A binder for this site must cover a largely helical surface on which leucine, isoleucine, valine and phenylalanine side chains lie among charged groups and short loops. The chemical problem is to shield the nonpolar atoms from water without leaving the neighbouring polar ones short of partners. The target is a GntR family transcriptional regulator from Kocuria, possibly a single domain of it, and the binder is a 74-residue minibinder. All structures and binding outcomes here come from computational prediction, not from measurement.

Target sequence: MIEISQASSLPIYVQLINGVLDEIRNGELTAGDKVMSIRSLASQLEIAPNTVARAYGDLEKLGLIVSRGRKGSFVTGDAKVTAETVSNEALLFVESLSNVPDATRTAVLAQIVRLLGG

Starting binder sequence: MSDKEKMINFLKENYGIDLKPEEFVKFLPKILEKHREELKKFVEKYAEEKSEKEIADLFNEKLKKLFVEEFKKQ

Predicted structure:
Amino acid sequence: MIEISQASSLPIYVQLINGVLDEIRNGELTAGDKVMSIRSLASQLEIAPNTVARAYGDLEKLGLIVSRGRKGSFVTGDAKVTAETVSNEALLFVESLSNVPDATRTAVLAQIVRLLGG
Amino acid sequence: MSDKEKMINFLKENYGIDLKPEEFVKFLPKILEKHREELKKFVEKYAEEKSEKEIADLFNEKLKKLFVEEFKKQ
Repeated sequence: MIEISQASSLPIYVQLINGVLDEIRNGELTAGDKVMSIRSLASQLEIAPNTVARAYGDLEKLGLIVSRGRKGSFVTGDAKVTAETVSNEALLFVESLSNVPDATRTAVLAQIVRLLGG
Repeated sequence: MSDKEKMINFLKENYGIDLKPEEFVKFLPKILEKHREELKKFVEKYAEEKSEKEIADLFNEKLKKLFVEEFKKQ
């Protein structure tokens, strides 16, 4: 189950990305699974839908999920390998970026993942 | 060719550093840990001025330099 903390220094959408990574690593999400819709997850977590949409966009850039439009978003075939390749050192580095736009943090993480997984 | 393979080939062809993909994957996190503050300052320096693509490219170039630096210490 994805949990978010208002006490965390991390933006909520980053916490969502980490939560999905953890669910893939522990087998709660597997290749081909349909992830919760943006609206359903936002309602469940009581957060703005655009925050979830941003996290899902970043998860797609990272190759963890793929959007099928109105059919929803699904975990990719390579998601487990990608999630297990992203090390704690890489996540800690990206989480330490304190004065950059969120898009910059995502781009740096995506590059690290491409180098580790590709 | 993947980004991993491109970087491995660059290091081999230009510096004689011969890394298998498995070795590269293990070594990259160590560079991120050891050079965390330098890399953090590098990204922060360009975050307001450069596009996401440019930052990813600059970050990749910085990593190449750090790989070379680490292997020269051996």

Positions 1 to 74 below always refer to the binder, and higher numbers to the target. In the starting model, binder helix 1 meets the target's C-terminal end, helix 2 runs from L115 and L116 past F93 to V100, and helix 3 faces the stretch from A103 to I112. Each variant is built on and compared with the reference, the best design so far, which is initially the starting binder.

The first variant carries K4Y, F59L and L63K. In the reference, K4 lies against target L115 and G118, F59 contacts F93, V108 and I112, and L63 grazes L115. With these mutations, the binder is predicted to grip the target far worse. No reliable pose emerges, so new contacts cannot be described. Shrinking a side chain within a hydrophobic cluster and placing a charge near L115 are both plausible costs.

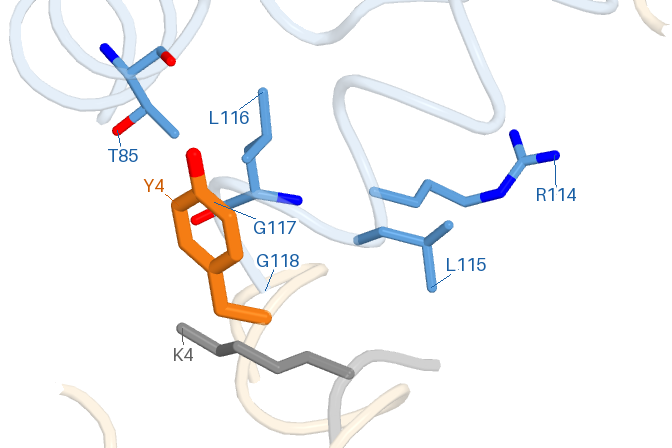
K4Y, with the variant laid onto the earlier pose near target R114 to G118; old side chains are gray, new ones orange and target residues blue. Dashes in these pictures mark polar contacts in a single prediction; the text counts only contacts that most of the models share.

The next variant combines D3E, K4R and K45E. D3 hydrogen-bonds to target Q111 and forms a salt bridge with R114, K4 touches L115 and G118, and K45 has no stable contact. The computed result for binding is approximate parity with the reference, and the mutations are not kept. E3 retains the Q111 bond but loses the salt bridge, while R4 bonds to the backbone of L116. One polar interaction may offset the other.

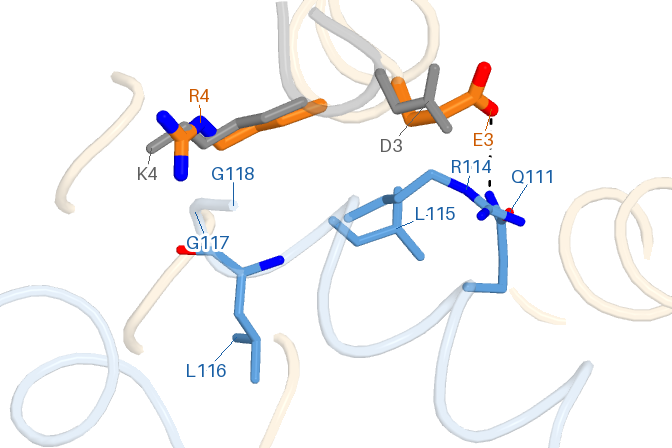
K4R and D3E beside target Q111 and R114 to G118.

K4Q is tested with F27M and F67L. Of the original residues, only K4 steadily touches the target, at L115 and G118. The set leaves predicted binding essentially unchanged and is not retained. Q4 adds a hydrogen bond to the L115 backbone, while binder S2 loses G118 and D3 packs less against R114. The new bond evidently brings no net gain in this setting.

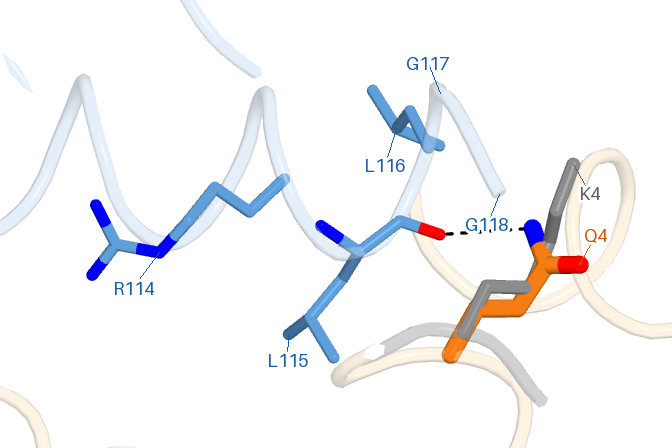
K4Q with target R114 to G118.

K4Q appears again with M1S and P29K. M1 has no lasting contact, K4 meets L115 and G118, and P29 sits against target S87, E89 and L116. This combination strengthens the modelled interaction and becomes the reference. S1 and Q4 hydrogen-bond to the backbones of R114 and L115, respectively, and K29 lies along E89 and L116. Lysine may suit this boundary by offering methylene groups to the leucine and a positive charge near the glutamate, although no salt bridge is seen. The individual contributions are not isolated.

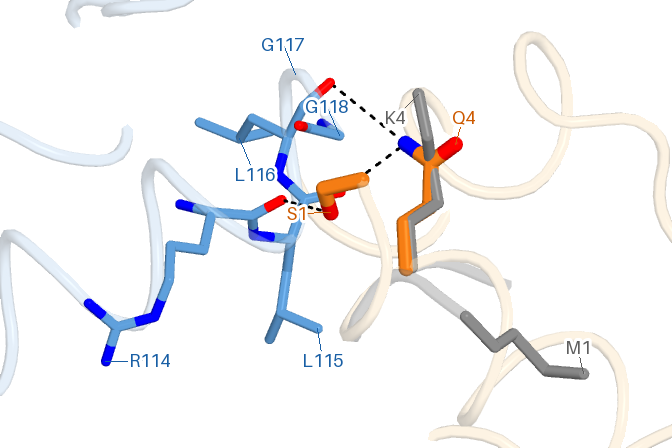
K4Q and M1S next to target R114 to G118.

S1L and L32T replace the serine bonded to the R114 backbone and a leucine that contacts target E89, F93 and I112. With both installed, the design is expected to be an inferior binder. Neither new residue holds a steady contact. Threonine is shorter and more polar than leucine and probably leaves the patch around I112 poorly covered.

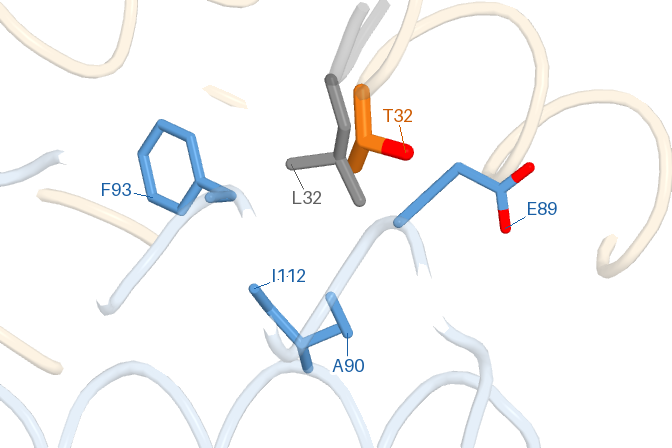
L32T facing target E89, A90, F93 and I112.

M7D, L28P and K40G alter residues that rest on target L115, on L115 and L116, and on S96 and L97, respectively. Relative to the reference, this variant is predicted to bind worse. D7 only brushes R114, P28 keeps L115 but not L116, and G40 makes little contact. Hydrogen bonds from binder D3 and Q4 also disappear. Nonpolar surface is lost, and proline and glycine may destabilize helix 2.

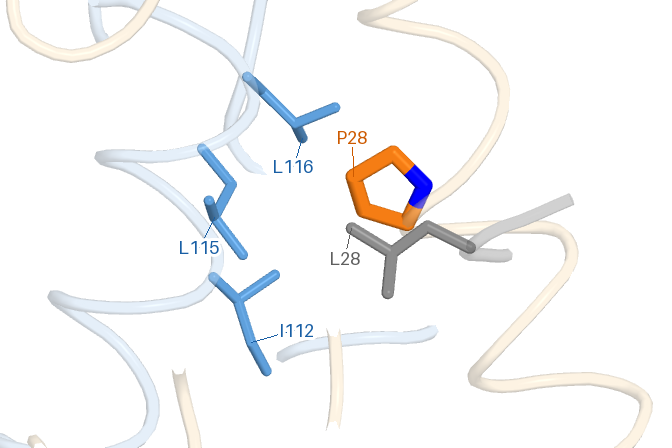
L28P with target I112, L115 and L116.

E52P and I55V lie in helix 3, where E52 contacts target A103 and A107 and I55 contacts T104. With this pair, the binder grips the target better in the prediction, and it becomes the reference. P52 rests on A103 and T104, and V55 keeps T104. Binder V43 gains F93 and V100, and E44 bonds to the S98 backbone. Compact side chains may allow closer seating, and proline is generally well tolerated near the start of a helix.

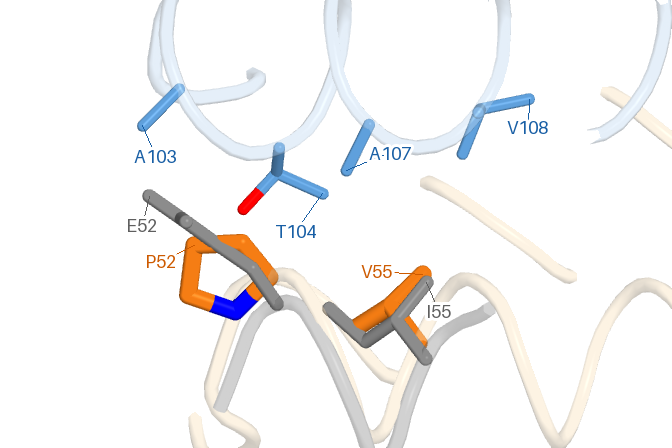
E52P and I55V opposite target A103, T104, A107 and V108.

The following variant contains K29Y, E33L and A56V. K29 touches target E89 and L116, E33 sits close to the similarly charged E89, and A56 touches A107. Modelled binding shows a loss relative to the reference. Y29 adds S87, L33 stays against E89, and V56 extends to V108 and Q111, but binder K40 loses its contact and backbone hydrogen bond with S96. The added bulk may disturb the fit enough to outweigh any relief of charge repulsion.

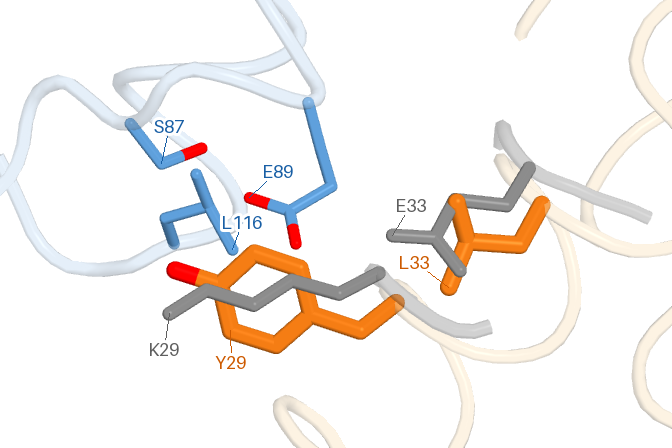
K29Y and E33L near target S87, E89 and L116.

S1P and R36A remove a serine that bonds to the R114 backbone and touches G117, and an arginine that lies against target F93. The pair leaves expected binding about where it was and is not adopted. P1 makes no steady contact and A36 scarcely reaches F93, which suggests that neither original contact is essential. In hindsight, this points to L32T as the likelier cost in the S1L and L32T variant.

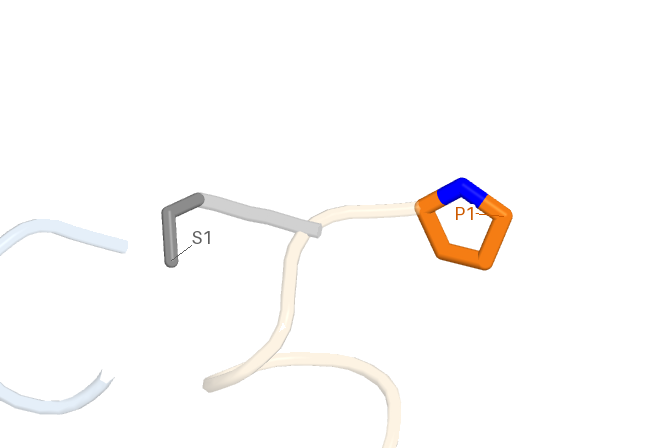
S1P, with the old binder laid onto the new pose and no target residue near enough to draw.

Y15H, F42L and E48G change residues without stable target contacts. Together they leave the predicted interaction much as it is, and the reference stands. The replacements also stay clear of the target, and the small contact shifts elsewhere appear to matter little.

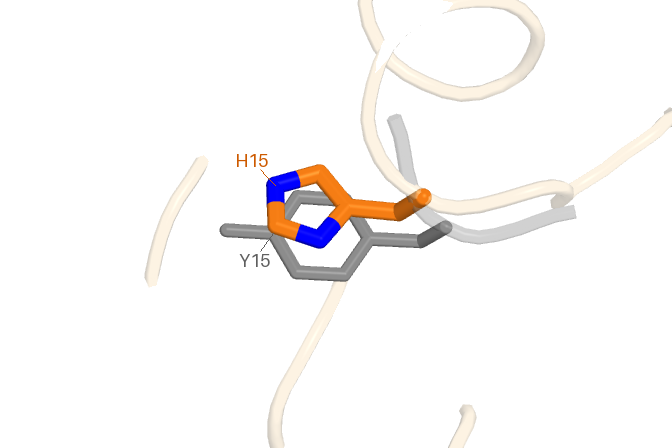
Y15H, with no target residue close enough to be shown.

Q4L, M7I and K29R act on the glutamine bonded to the L115 backbone, the methionine against L115, and the lysine along E89 and L116. With these installed, the design is predicted to be a far inferior binder. L4 touches only G118, while I7 and R29 hardly reach L115 and L116, respectively. Binder F24 also loses L115, and D3 its bond to Q111. The likely cause is a general loosening around the target's terminal leucines.

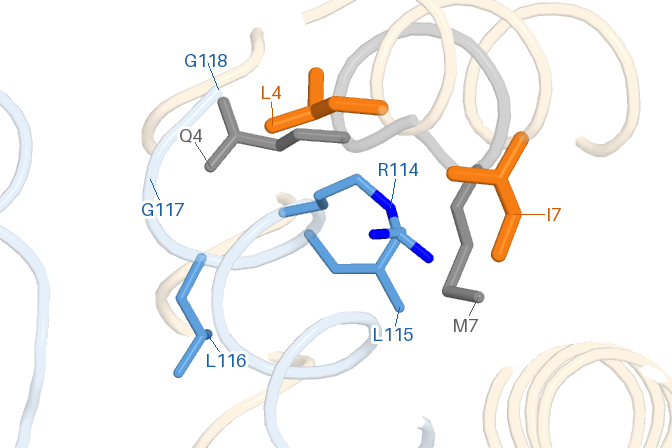
Q4L and M7I alongside target R114 to G118.

F24Y, R36Y and L63F are combined next. F24 rests on target L115, R36 on F93, and L63 touches L115 lightly. Compared with the reference, the variant is expected to bind worse. Y24 bonds to the L115 backbone, Y36 bonds to S96 and the L92 backbone while keeping F93, and F63 has no steady contact. Binder Q4 and M7 both lose L115, so the new hydrogen bonds may fail to repay the uncovering of that leucine.

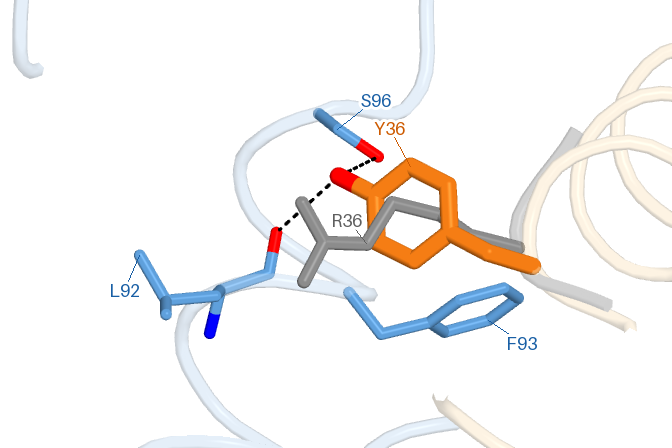
R36Y with target L92, F93 and S96.

Q4N, K29M and F59L modify the residues that meet target L115, the E89 and L116 pair, and the cluster of F93, V108 and I112, respectively. The modelled grip on the target is worse. N4 preserves the backbone hydrogen bond, but M29 retains only L116 and L59 only I112. Leucine probably cannot span the cluster as phenylalanine does, though the lost E89 contact may also contribute.

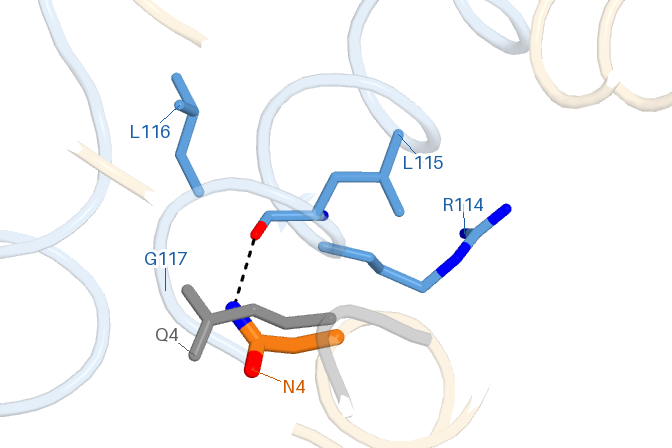
Q4N beside target R114 to G117.

I17V, F27K and K73A affect a loop, helix 2 and helix 3, at positions with no persistent target contact. The computed result is a gain in binding, and this variant becomes the reference. None of the new residues engages the target, and the contacts do not explain the improvement. An effect on the binder's own fold is possible.

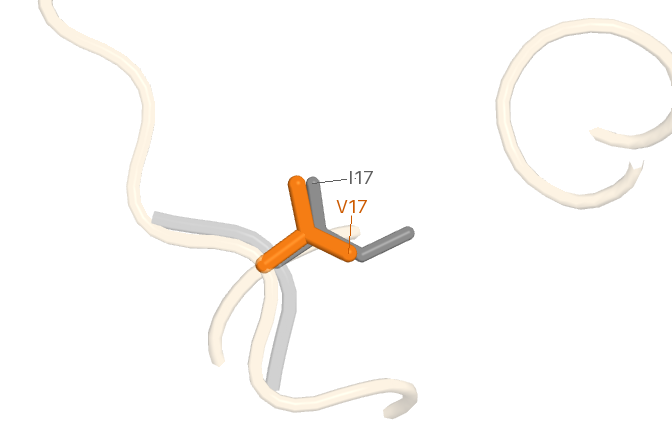
I17V, with no target residue within drawing range.

E33F, E44F and A47V all fall in helix 2. E33 adjoins target E89, E44 bonds to the S98 backbone and touches V100, and A47 also touches V100. The set greatly weakens predicted binding. F33 has no steady contact, F44 touches only N99, and V47 reaches V100 and P101. The bonds from positions 40 and 44 to the target backbone are both lost, suggesting that nonpolar bulk is a poor substitute along this loop.

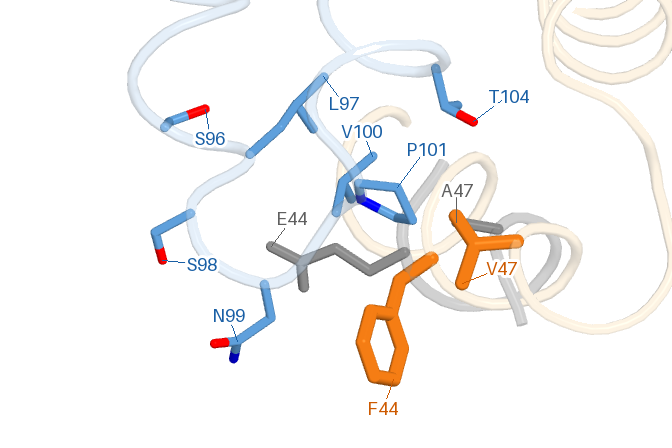
E44F and A47V along target S96 to P101 and T104.

R36D, N60Y and L63I replace the arginine on target F93, the asparagine hydrogen-bonded to Q111, and the leucine at the edge of L115. The modelled interaction is much weaker. D36 barely meets F93, Y60 lies against Q111 and L115 without the hydrogen bond, and I63 contacts L115, while binder L32 loses E89 and I112. Since alanine is tolerated at position 36, the loss may reflect the new negative charge or crowding by the tyrosine.

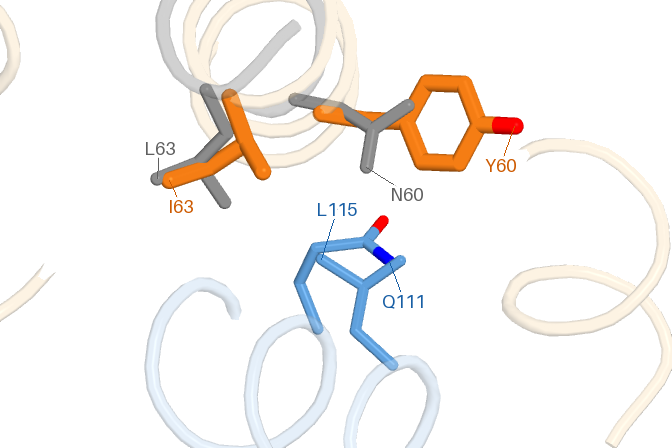
N60Y and L63I with target Q111 and L115.

Q4R and K29F change the glutamine bonded to the L115 backbone and the lysine against target E89 and L116. With both installed, the design is expected to be a much poorer binder. R4 bonds to the L116 backbone instead, F29 adds S87, and binder K40 loses S96, as in the K29Y variant. Arginine at position 4 appears earlier without net penalty, so the aromatic ring at 29 is the stronger suspect, although the backgrounds differ.

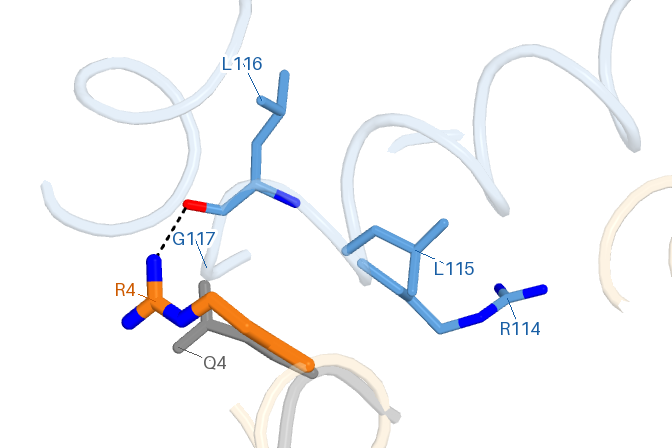
Q4R near target R114 to G117.

L32I is paired with the reversion P52E. L32 contacts target E89 and I112, and P52 contacts A103 and T104. Relative to the reference, this variant is predicted to bind far worse. I32 exchanges E89 for F93 and E52 adds A107, while binder R36 loses F93 and V43 loses V100. These modest shifts hardly account for so large a loss, though β-branching at 32 or the longer, charged side chain at 52 could disturb seating.

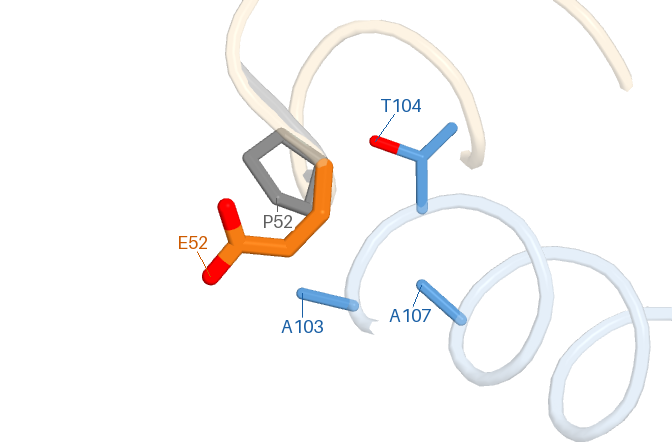
P52E opposite target A103, T104 and A107.

L28M, K40R and A47R lengthen three side chains. L28 covers target L115 and L116, K40 bonds to the S96 backbone and touches L97, and A47 meets V100. With these mutations, the predicted grip is far worse. M28 adds I112 and R47 bonds to the N99 backbone, but R40 lacks the S96 bond, and binder V43 and E44 lose V100 and the S98 bond, respectively. The arginines may displace helix 2 from the loop.

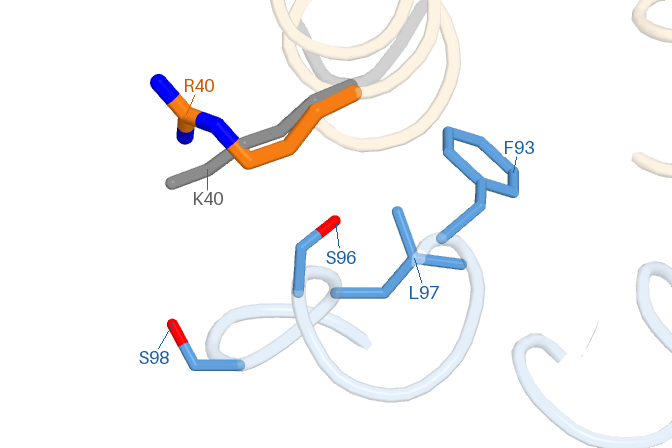
K40R with target F93, S96, L97 and S98.

The best design overall carries M1S, K4Q, I17V, F27K, P29K, E52P, I55V and K73A. It is predicted to bind far better than the starting binder, with a confidently modelled interface.

Final binder sequence: SSDQEKMINFLKENYGVDLKPEEFVKKLKKILEKHREELKKFVEKYAEEKSPKEVADLFNEKLKKLFVEEFKAQ

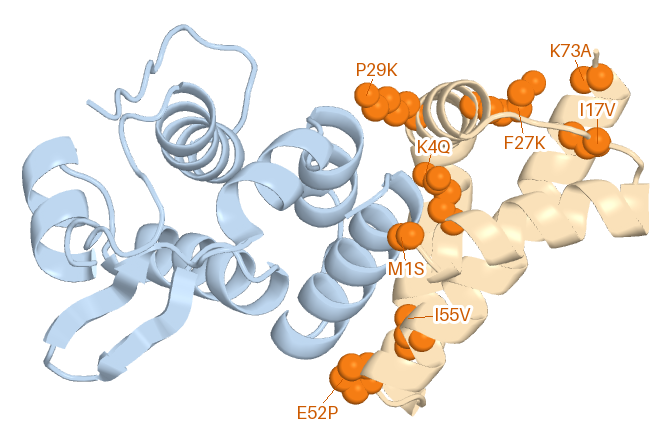
The final complex, with the target pale blue, the binder pale orange and side chains that differ from the start as orange spheres.

The predictions favor continuous nonpolar cover of this target, with the caveat that every variant changes several positions at once. Binder M7, F24, V25 and L28 cover target L115 and L116, while L32, L39, V43 and F59 cover the patch formed by F93, L97, V108 and I112. Leucine at 32 and phenylalanine at 59 are best retained. Compact side chains, as in A47, P52, V55 and A56, suit the surface from V100 to A107.

At the margins, the predictions favor polar residues of suitable reach: D3 and N60 toward target Q111, Q4 toward the L115 backbone, K29 between E89 and L116, and K40 and E44 toward the backbones of S96 and S98. Positions 1 and 36 accept proline and alanine with little computed effect. The models disfavor combinations that uncover L115, put helix breakers within helix 2, place an aromatic ring at 29, or add bulk against the S96 to V100 stretch, even when they create new contacts or hydrogen bonds.